The target is a DUF3601 domain-containing protein from Mucilaginibacter.

Target sequence: MSSDEFNKLGYHKKTEAVLTGTFLADRLTDHFYVKLYNLDNFYIEVFFDDRSHLIVKFRAFEHTLFVLPYLEEVKIAV

Starting antibody Fv, with heavy (HC) and light (LC) chains each numbered sequentially: VH: QVQLVQSGAEVKKPGASVKVSCKAFGYTFIMYNIHWVRQAPGQGLEWVGWIDPNNGYTNYAQKFQGRVTMTRDTSISTAYMELSRLRSDDTAVYYCAREAEVTNALDIWGQGTMVTVSS VL: DIQMTQSPSSVSASVGDRVTIACRASESINFFLNWYQQRPGKAPQLLIYAASFLESGVPSRFSGSGSGTDFTLTINSLQPEDFATYYCQQDIDDPLTFGGGTKLEIK

Computed backbone of the complex, before any changes:
Amino acid sequence: MSSDEFNKLGYHKKTEAVLTGTFLADRLTDHFYVKLYNLDNFYIEVFFDDRSHLIVKFRAFEHTLFVLPYLEEVKIAV
Amino acid sequence: QVQLVQSGAEVKKPGASVKVSCKAFGYTFIMYNIHWVRQAPGQGLEWVGWIDPNNGYTNYAQKFQGRVTMTRDTSISTAYMELSRLRSDDTAVYYCAREAEVTNALDIWGQGTMVTVSS
Amino acid sequence: DIQMTQSPSSVSASVGDRVTIACRASESINFFLNWYQQRPGKAPQLLIYAASFLESGVPSRFSGSGSGTDFTLTINSLQPEDFATYYCQQDIDDPLTFGGGTKLEIK
């Protein structure tokens, strides 16, 4: 599946697709927490409302620039 | 400071095309989808489609498929909507609007561009 | 496509009144419902997202409620600047669809 195909899916199909992906990281922002997944050759952010724990948005992207916020919270010892 | 600024009003004849521009200010243009929504005089709001400025991917309402083309120029933070084979019922104000980062809501709207199609 | 039905289509009210506007979806949209305010000759402005969360800068006299198919916008203690047209809109699936609008007029 491509990111373009993912973006055209309805809400329920998006939730099903994310379950086939690999969880990579999470982050907290204001009133939302965000889980980052990898699916095929793209990434998916799933935005959750931090009080209700309901999904409020999916954001699919291929550009690695959008991954940077997750790397800032993780230190990797070599 | 975050705003969308649209091109000026257009008067067109039936069968012509129109291209409306939408320039973004005060935020990182490629990080937010841009939607186009129109409003005929005295009528409600009608969704035309969206563009992802990062990759140029689009999704159009079926009604406009084959007549609308949405593009962008990331070097000047500007989105475009072109509507071809205009007819009188395309007369409307055309808005661009930004999709929010954390929800699908349209949080910032341009001022609108009046497109009048008359014989 | 998901049909959005607003009622009433118009309402007359006085400053200080409480006004309630209803929005119904043709199928469940969970809480993926937004409210917009449009003043005459102006672009719409986001008021409420995800059924009940106020956009930044929106006065607390505005509130939204509902989930599934039935939603409500309430304005407590109407102010002169609130006379406008209000639109609900679902954003669960493309195509995005709007309600027909509710025009709020001064009595």
């Amino acid at each position: 599946m491509s990111s373009d195909e993912f973006n055209k899916l309805g809400y329920h199909k998006k939730t099903e697709a994310v379950l086939t992906g690999t969880f990579l990281a999470d982050r907290l922002t204001d009133h939302f927490y965000v889980k980052l997944y990898n699916l095929d050759n793209f990434y998916i952010e799933v935005f959750f409302d931090d009080r209700s724990h309901l999904i409020v948005k999916f954001r699919a992207f291929e550009h690695t620039l959008f991954v940077l916020p997750y790397l800032e919270e993780v230190k990797i010892a070599v | 400071q975050v705003q969308l600024v649209q091109s000026g009003a257009e008067v067109k004849k039936p069968g012509a095309s129109v291209k409306v521009s939408c320039k973004a200010f005060g935020y990182t243009f490629i990080m937010y989808n841009i939607h186009w929504v129109r409003q005929a005089p005295g009528q409600g709001l009608e969704w035309v489609g969206w563009i992802d400025p990062n990759n140029g991917y689009t999704n159009y309402a079926q009604k406009f498929q084959g007549r609308v083309t949405m593009t962008r120029d990331t070097s000047i933070s500007t989105a475009y909507m072109e509507l071809s084979r205009l007819r009188s019922d395309d007369t409307a104000v055309y808005y661009c609007a930004r999709e929010a980062e954390v929800t699908n809501a349209l949080d910032i709207w341009g001022q609108g561009t009046m497109v009048t199609v008359s014989s | 496509d998901i049909q959005m039905t607003q009622s009433p289509s118009s309402v007359s009210a006085s400053v200080g009144d409480r006004v309630t506007i209803a929005c119904r979806a043709s199928e469940s949209i969970n809480f993926f419902l937004n409210w917009y305010q449009q003043r005459p000759g102006k672009a719409p402005q986001l008021l409420i997202y995800a059924a009940s969360f106020l956009e930044s800068g929106v006065p607390s006299r505005f509130s939204g409620s509902g989930s599934g198919t039935d939603f409500t916008l309430t304005i407590n203690s109407l102010q002169p600047e609130d006379f406008a047209t209000y639109y609900c809109q679902q954003d669960i699936d493309d195509p995005l669809t709007f309600g027909g609008g509710t025009k709020l007029e001064i009595k």

Every structure and effect on binding described here comes from computation, not experiment.

The first trial, HC M31K and V102S with LC D93I, is worth a look because it is predicted to impair binding severely. In the starting design, which is the initial baseline, HC M31 rests on target F66, HC V102 lies against target F32 and F47, and LC D93 hydrogen-bonds to the backbone of target Y11. The variant cannot be placed reliably, so its contacts are unknown. Polar side chains may suit the phenylalanines poorly, and an isoleucine side chain cannot hydrogen-bond.

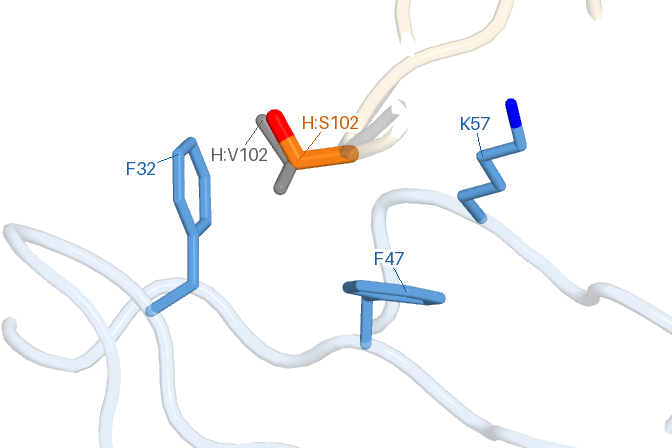
HC V102S, laid onto the earlier pose near target F32, F47 and K57, with the old side chain gray, the new one orange and target residues blue. Here and below, any dashes link polar atoms that lie close in one sampled model; some don't hold up in repeat predictions, and the text doesn't count them.

LC F32N, applied to the starting design, yields a much tighter predicted binder and becomes the baseline. The phenylalanine lies against target Y11 and V56, whereas the asparagine hydrogen-bonds to the V56 backbone. LC N30 gains contacts with target Y11 and L54, and HC V102 with target T29, while LC F53 leaves target D49. A small amide probably suits this site by satisfying an exposed backbone group on the target strand.

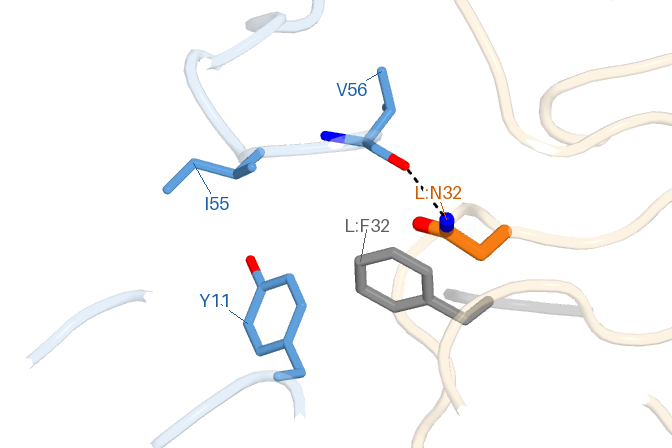
LC F32N with target Y11, I55 and V56.

The thing to know about HC V102A with LC F53Y and L96F is that the set strengthens the modelled interaction. All three are carried forward. LC Y53 keeps the ring contacts with target H31, F32 and R51 and adds hydrogen bonds to D49 and R51, a plausible but unisolated source of the gain. HC A102 retains target F32 and F47 but loses T29, and neither residue at LC 96 makes a lasting contact. Elsewhere, HC N55 and N59 gain hydrogen bonds to target E62 and K8.

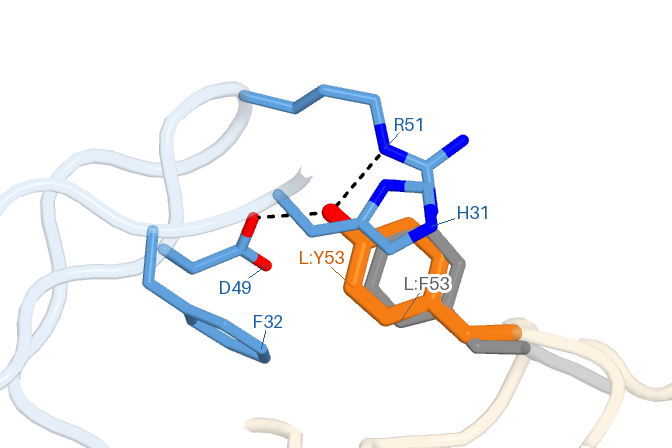
LC F53Y with target H31, F32, D49 and R51.

Per the model, binding after HC N104E moves downward from the baseline. Both side chains lie against target K57, and the new carboxylate forms no salt bridge, so the contacts do not explain the loss. With HC E99 and E101 nearby, another acid may be unfavorable.

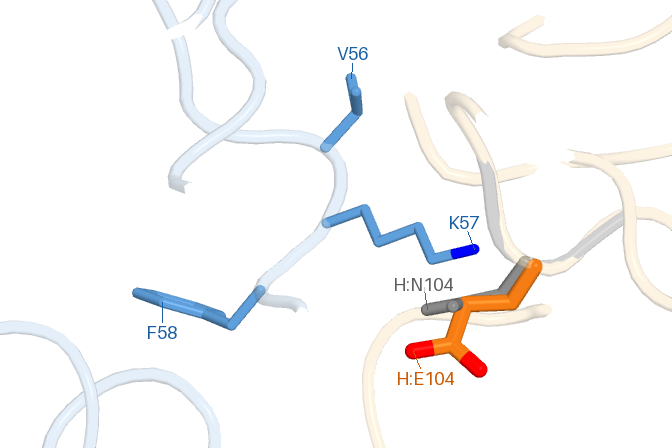
HC N104E with target V56, K57 and F58.

The next change is LC D93R, and the predicted hold on the target is looser. The aspartate touches target G10 and Y11 and hydrogen-bonds to the Y11 backbone, whereas the arginine finds no stable partner. Hydrogen bonds from LC N30 to target Y11 and from HC T58 to target K8 also disappear. A short acceptor seems to fit here better than a long cation.

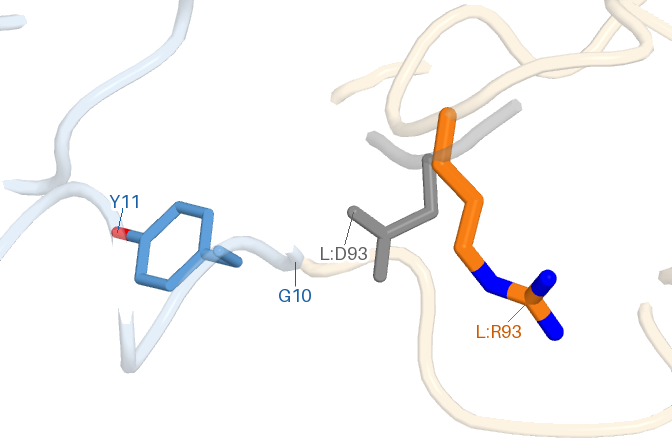
LC D93R with target G10 and Y11.

HC A102V with LC I92P merits attention because it greatly impairs computed binding. The valine regains target T29, but the proline only grazes target Y11, against which the isoleucine sits. LC N32 also shifts its hydrogen bond from the backbone of target V56 to that of I55. Proline may distort the LC contact surface, although the trial does not separate the two changes.

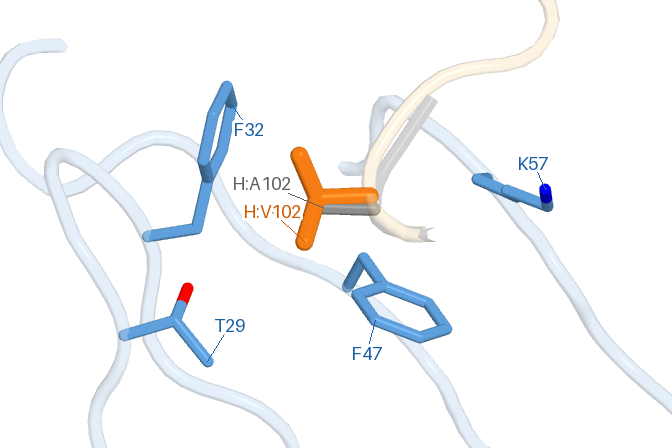
HC A102V with target T29, F32, F47 and K57.

HC T103W and N104Q with LC S52Y, applied to the baseline, yield a far looser predicted binder. Beforehand, HC T103 touches target F32 and makes a backbone hydrogen bond with K57, HC N104 lies against that lysine, and LC S52 hydrogen-bonds to target R51. No dependable arrangement emerges for the variant. All three replacements are larger, so crowding is a possible cause.

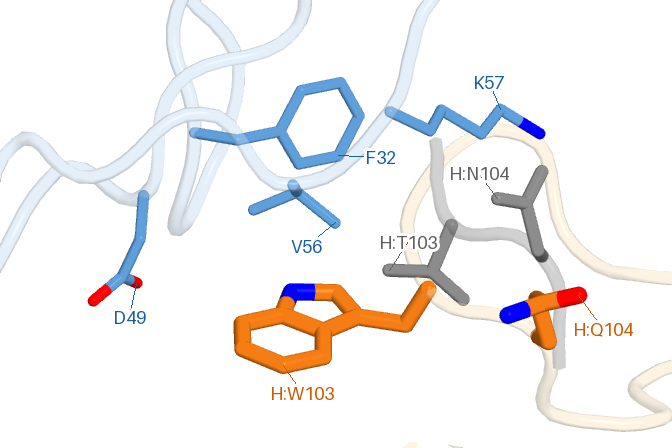
HC T103W and N104Q with target F32, D49, V56 and K57.

The main point about HC D52N and E101N with LC I92F is that they sharply weaken the predicted interaction. At HC 101, salt bridges to target R27 and R59 give way to a hydrogen bond to R59, while the backbone bond to K57 persists. HC 52 still only brushes target A60, and LC 92 still meets target Y11. Lost charge pairing is the likeliest cause, though HC N59 also loses its bond to target K8.

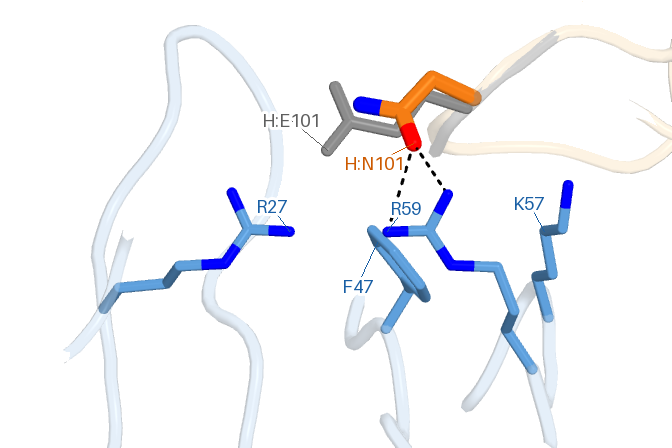
HC E101N with target R27, F47, K57 and R59.

In the model, binding after HC Y57F and LC F31I moves upward, and both changes enter the baseline. HC F57 extends the tyrosine's contact with target D4 to N7 and K8 along the same helix. LC I31 keeps target L54 and exchanges S52 for D49 and V56. Better nonpolar packing at either site may outweigh the hydrogen bonds lost to target E62, K8 and R51.

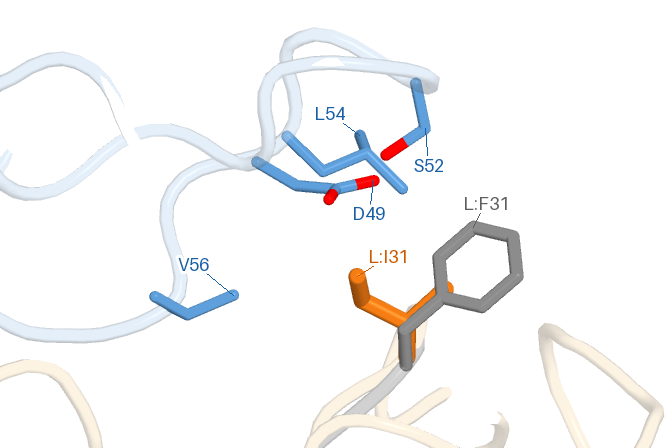
LC F31I with target D49, S52, L54 and V56.

The changes are HC F57K and LC N30Y, and the computed hold is neither tighter nor looser. The lysine keeps target D4 and gives up N7 and K8 for a hydrogen bond to S3 and a salt bridge to E62. The tyrosine replaces a hydrogen bond to target Y11 with packing against Y11 and H12. These exchanges may cancel, and the baseline stands.

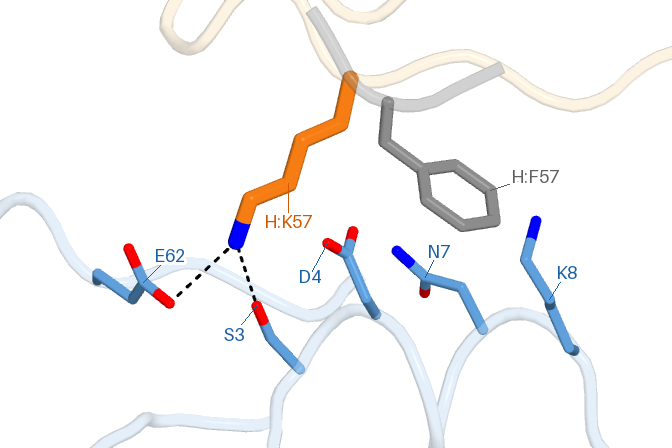
HC F57K with target S3, D4, N7, K8 and E62.

HC E101L and A102P with LC Y49W deserve a look because they are predicted to impair binding. The leucine touches target R59 but loses the arginine salt bridges and the backbone bond to target K57. The proline keeps target F32 but not F47, and the tryptophan meets target F32 as the tyrosine does. Lost charge and a constrained loop could both contribute.

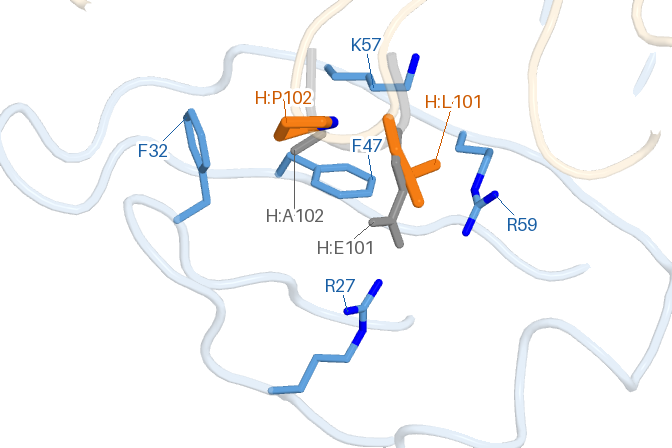
HC E101L and A102P with target R27, F32, F47, K57 and R59.

Applying HC E101N and A102V with LC Y53F yields a binder expected to be looser than the baseline. HC N101 keeps the backbone bond to target K57 without the salt bridges, and HC V102 covers target F32 and F47 as alanine does. LC F53 retains target H31 and F32 but loses D49 and R51. The missing carboxylate and hydroxyl are both plausible causes.

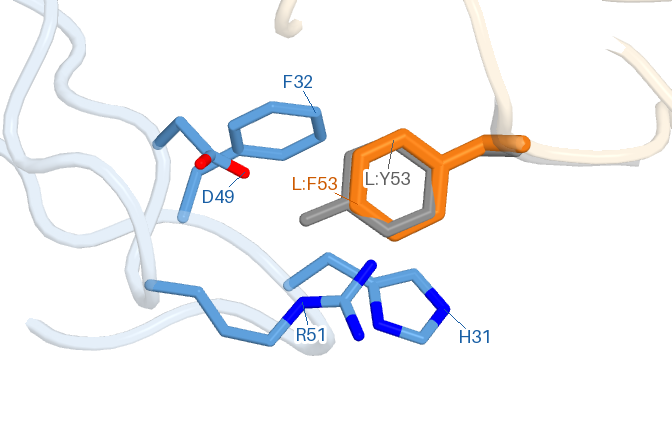
LC Y53F with target H31, F32, D49 and R51.

The thing to note about HC F57K and N104A with LC I92Y is that together they weaken the modelled interaction. Here the lysine touches only target D4, losing N7 and K8 without finding polar partners. The alanine scarcely reaches target K57, against which the asparagine rests. LC Y92 keeps target Y11 and adds a hydrogen bond to H12, apparently too little to offset the lost packing.

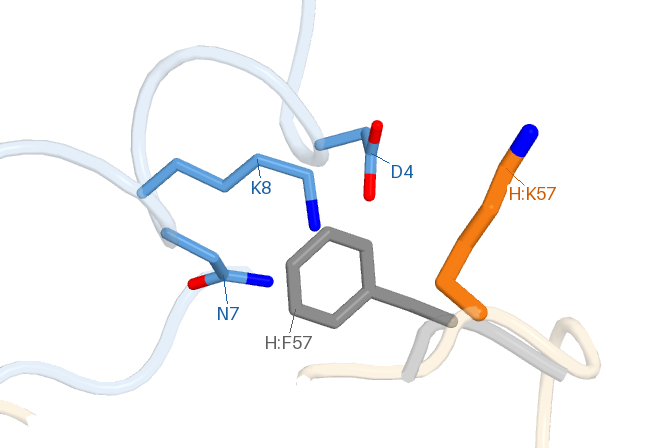
HC F57K with target D4, N7 and K8.

Per the model, binding after LC Y53R and I92L moves neither up nor down, and neither change is kept. The arginine loses the tyrosine's contact with target F32 but hydrogen-bonds to H31 and forms salt bridges with D49 and D50. Its closeness to the like charge of target R51 may cancel that benefit. The leucine, like the isoleucine, lies against target Y11.

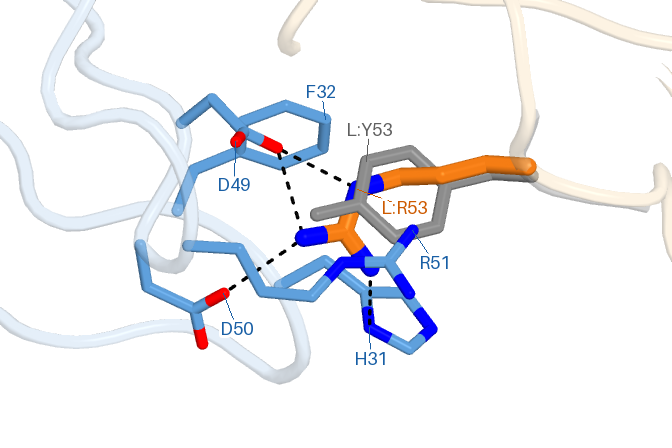
LC Y53R with target H31, F32, D49, D50 and R51.

With HC E101D and LC N30Q, the predicted hold is about the same, and the baseline is retained. The shorter acid loses target R27 but keeps the salt bridge to R59 and the backbone bond to K57. The glutamine preserves the hydrogen bond to target Y11 and adds packing there. Charge at HC 101 may matter more than reach, unless the glutamine masks a loss.

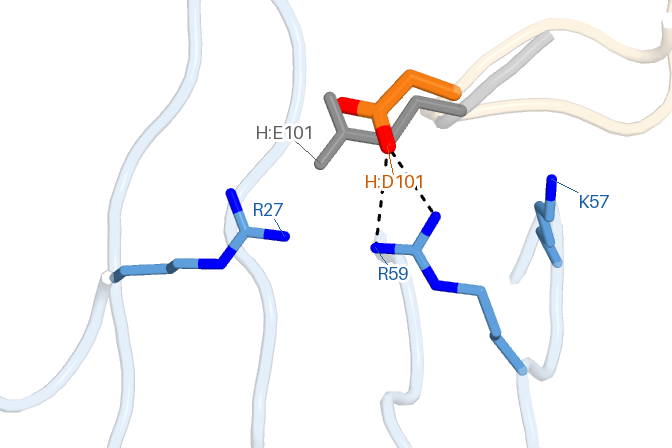
HC E101D with target R27, K57 and R59.

LC I92Y alone is worth a look because it does not appreciably move predicted binding, and it is not adopted. The tyrosine keeps target Y11 and hydrogen-bonds to H12, while LC D93 loses its packing against target Y11. This suggests that the earlier loss alongside HC F57K and N104A involves one or both of those HC changes.

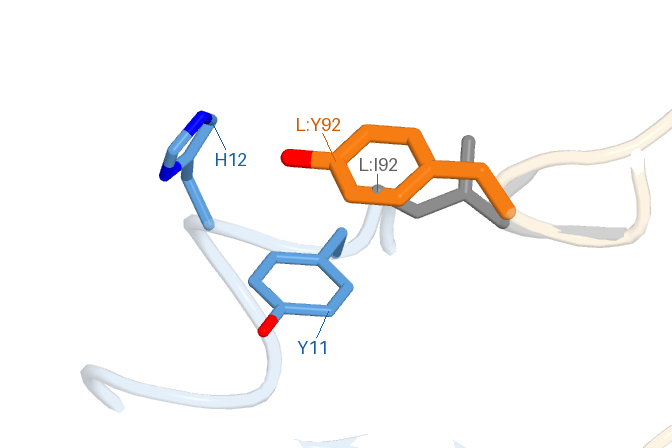
LC I92Y with target Y11 and H12.

The best design of the series carries HC Y57F and V102A with LC F31I, F32N, F53Y and L96F. It is predicted to bind far better than the starting design, and its interface is modelled with confidence.

Final sequence: VH: QVQLVQSGAEVKKPGASVKVSCKAFGYTFIMYNIHWVRQAPGQGLEWVGWIDPNNGFTNYAQKFQGRVTMTRDTSISTAYMELSRLRSDDTAVYYCAREAEATNALDIWGQGTMVTVSS VL: DIQMTQSPSSVSASVGDRVTIACRASESININLNWYQQRPGKAPQLLIYAASYLESGVPSRFSGSGSGTDFTLTINSLQPEDFATYYCQQDIDDPFTFGGGTKLEIK

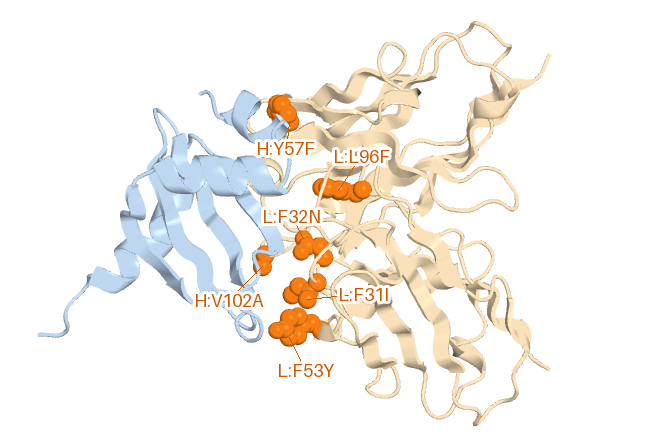
The final complex, with the target pale blue, the binder pale orange and side chains that differ from the start as orange spheres.

Against this target, the predictions favor an acidic HC loop along the basic strand, with HC E99 pairing with target K57 and an acid at HC 101 reaching target R59. They favor alanine at HC 102 against target F32 and F47, followed by the modestly sized HC T103 and N104. The clearest single preference is asparagine over phenylalanine at LC 32, bonding to the backbone of target V56. Around target Y11, aspartate is preferred to arginine at LC 93, while LC 92 accommodates isoleucine, leucine or tyrosine. Combined changes also support tyrosine at LC 53 beside target D49, isoleucine at LC 31 against target L54 and V56, and phenylalanine at HC 57 on the target's first helix.

The predictions disfavor glutamate at HC 104. On the weaker evidence of combined changes, they also disfavor a neutral residue at HC 101, proline at HC 102 or LC 92, added bulk at HC 103 and 104, and polar replacements at HC 31 and 102, which face the target's phenylalanines.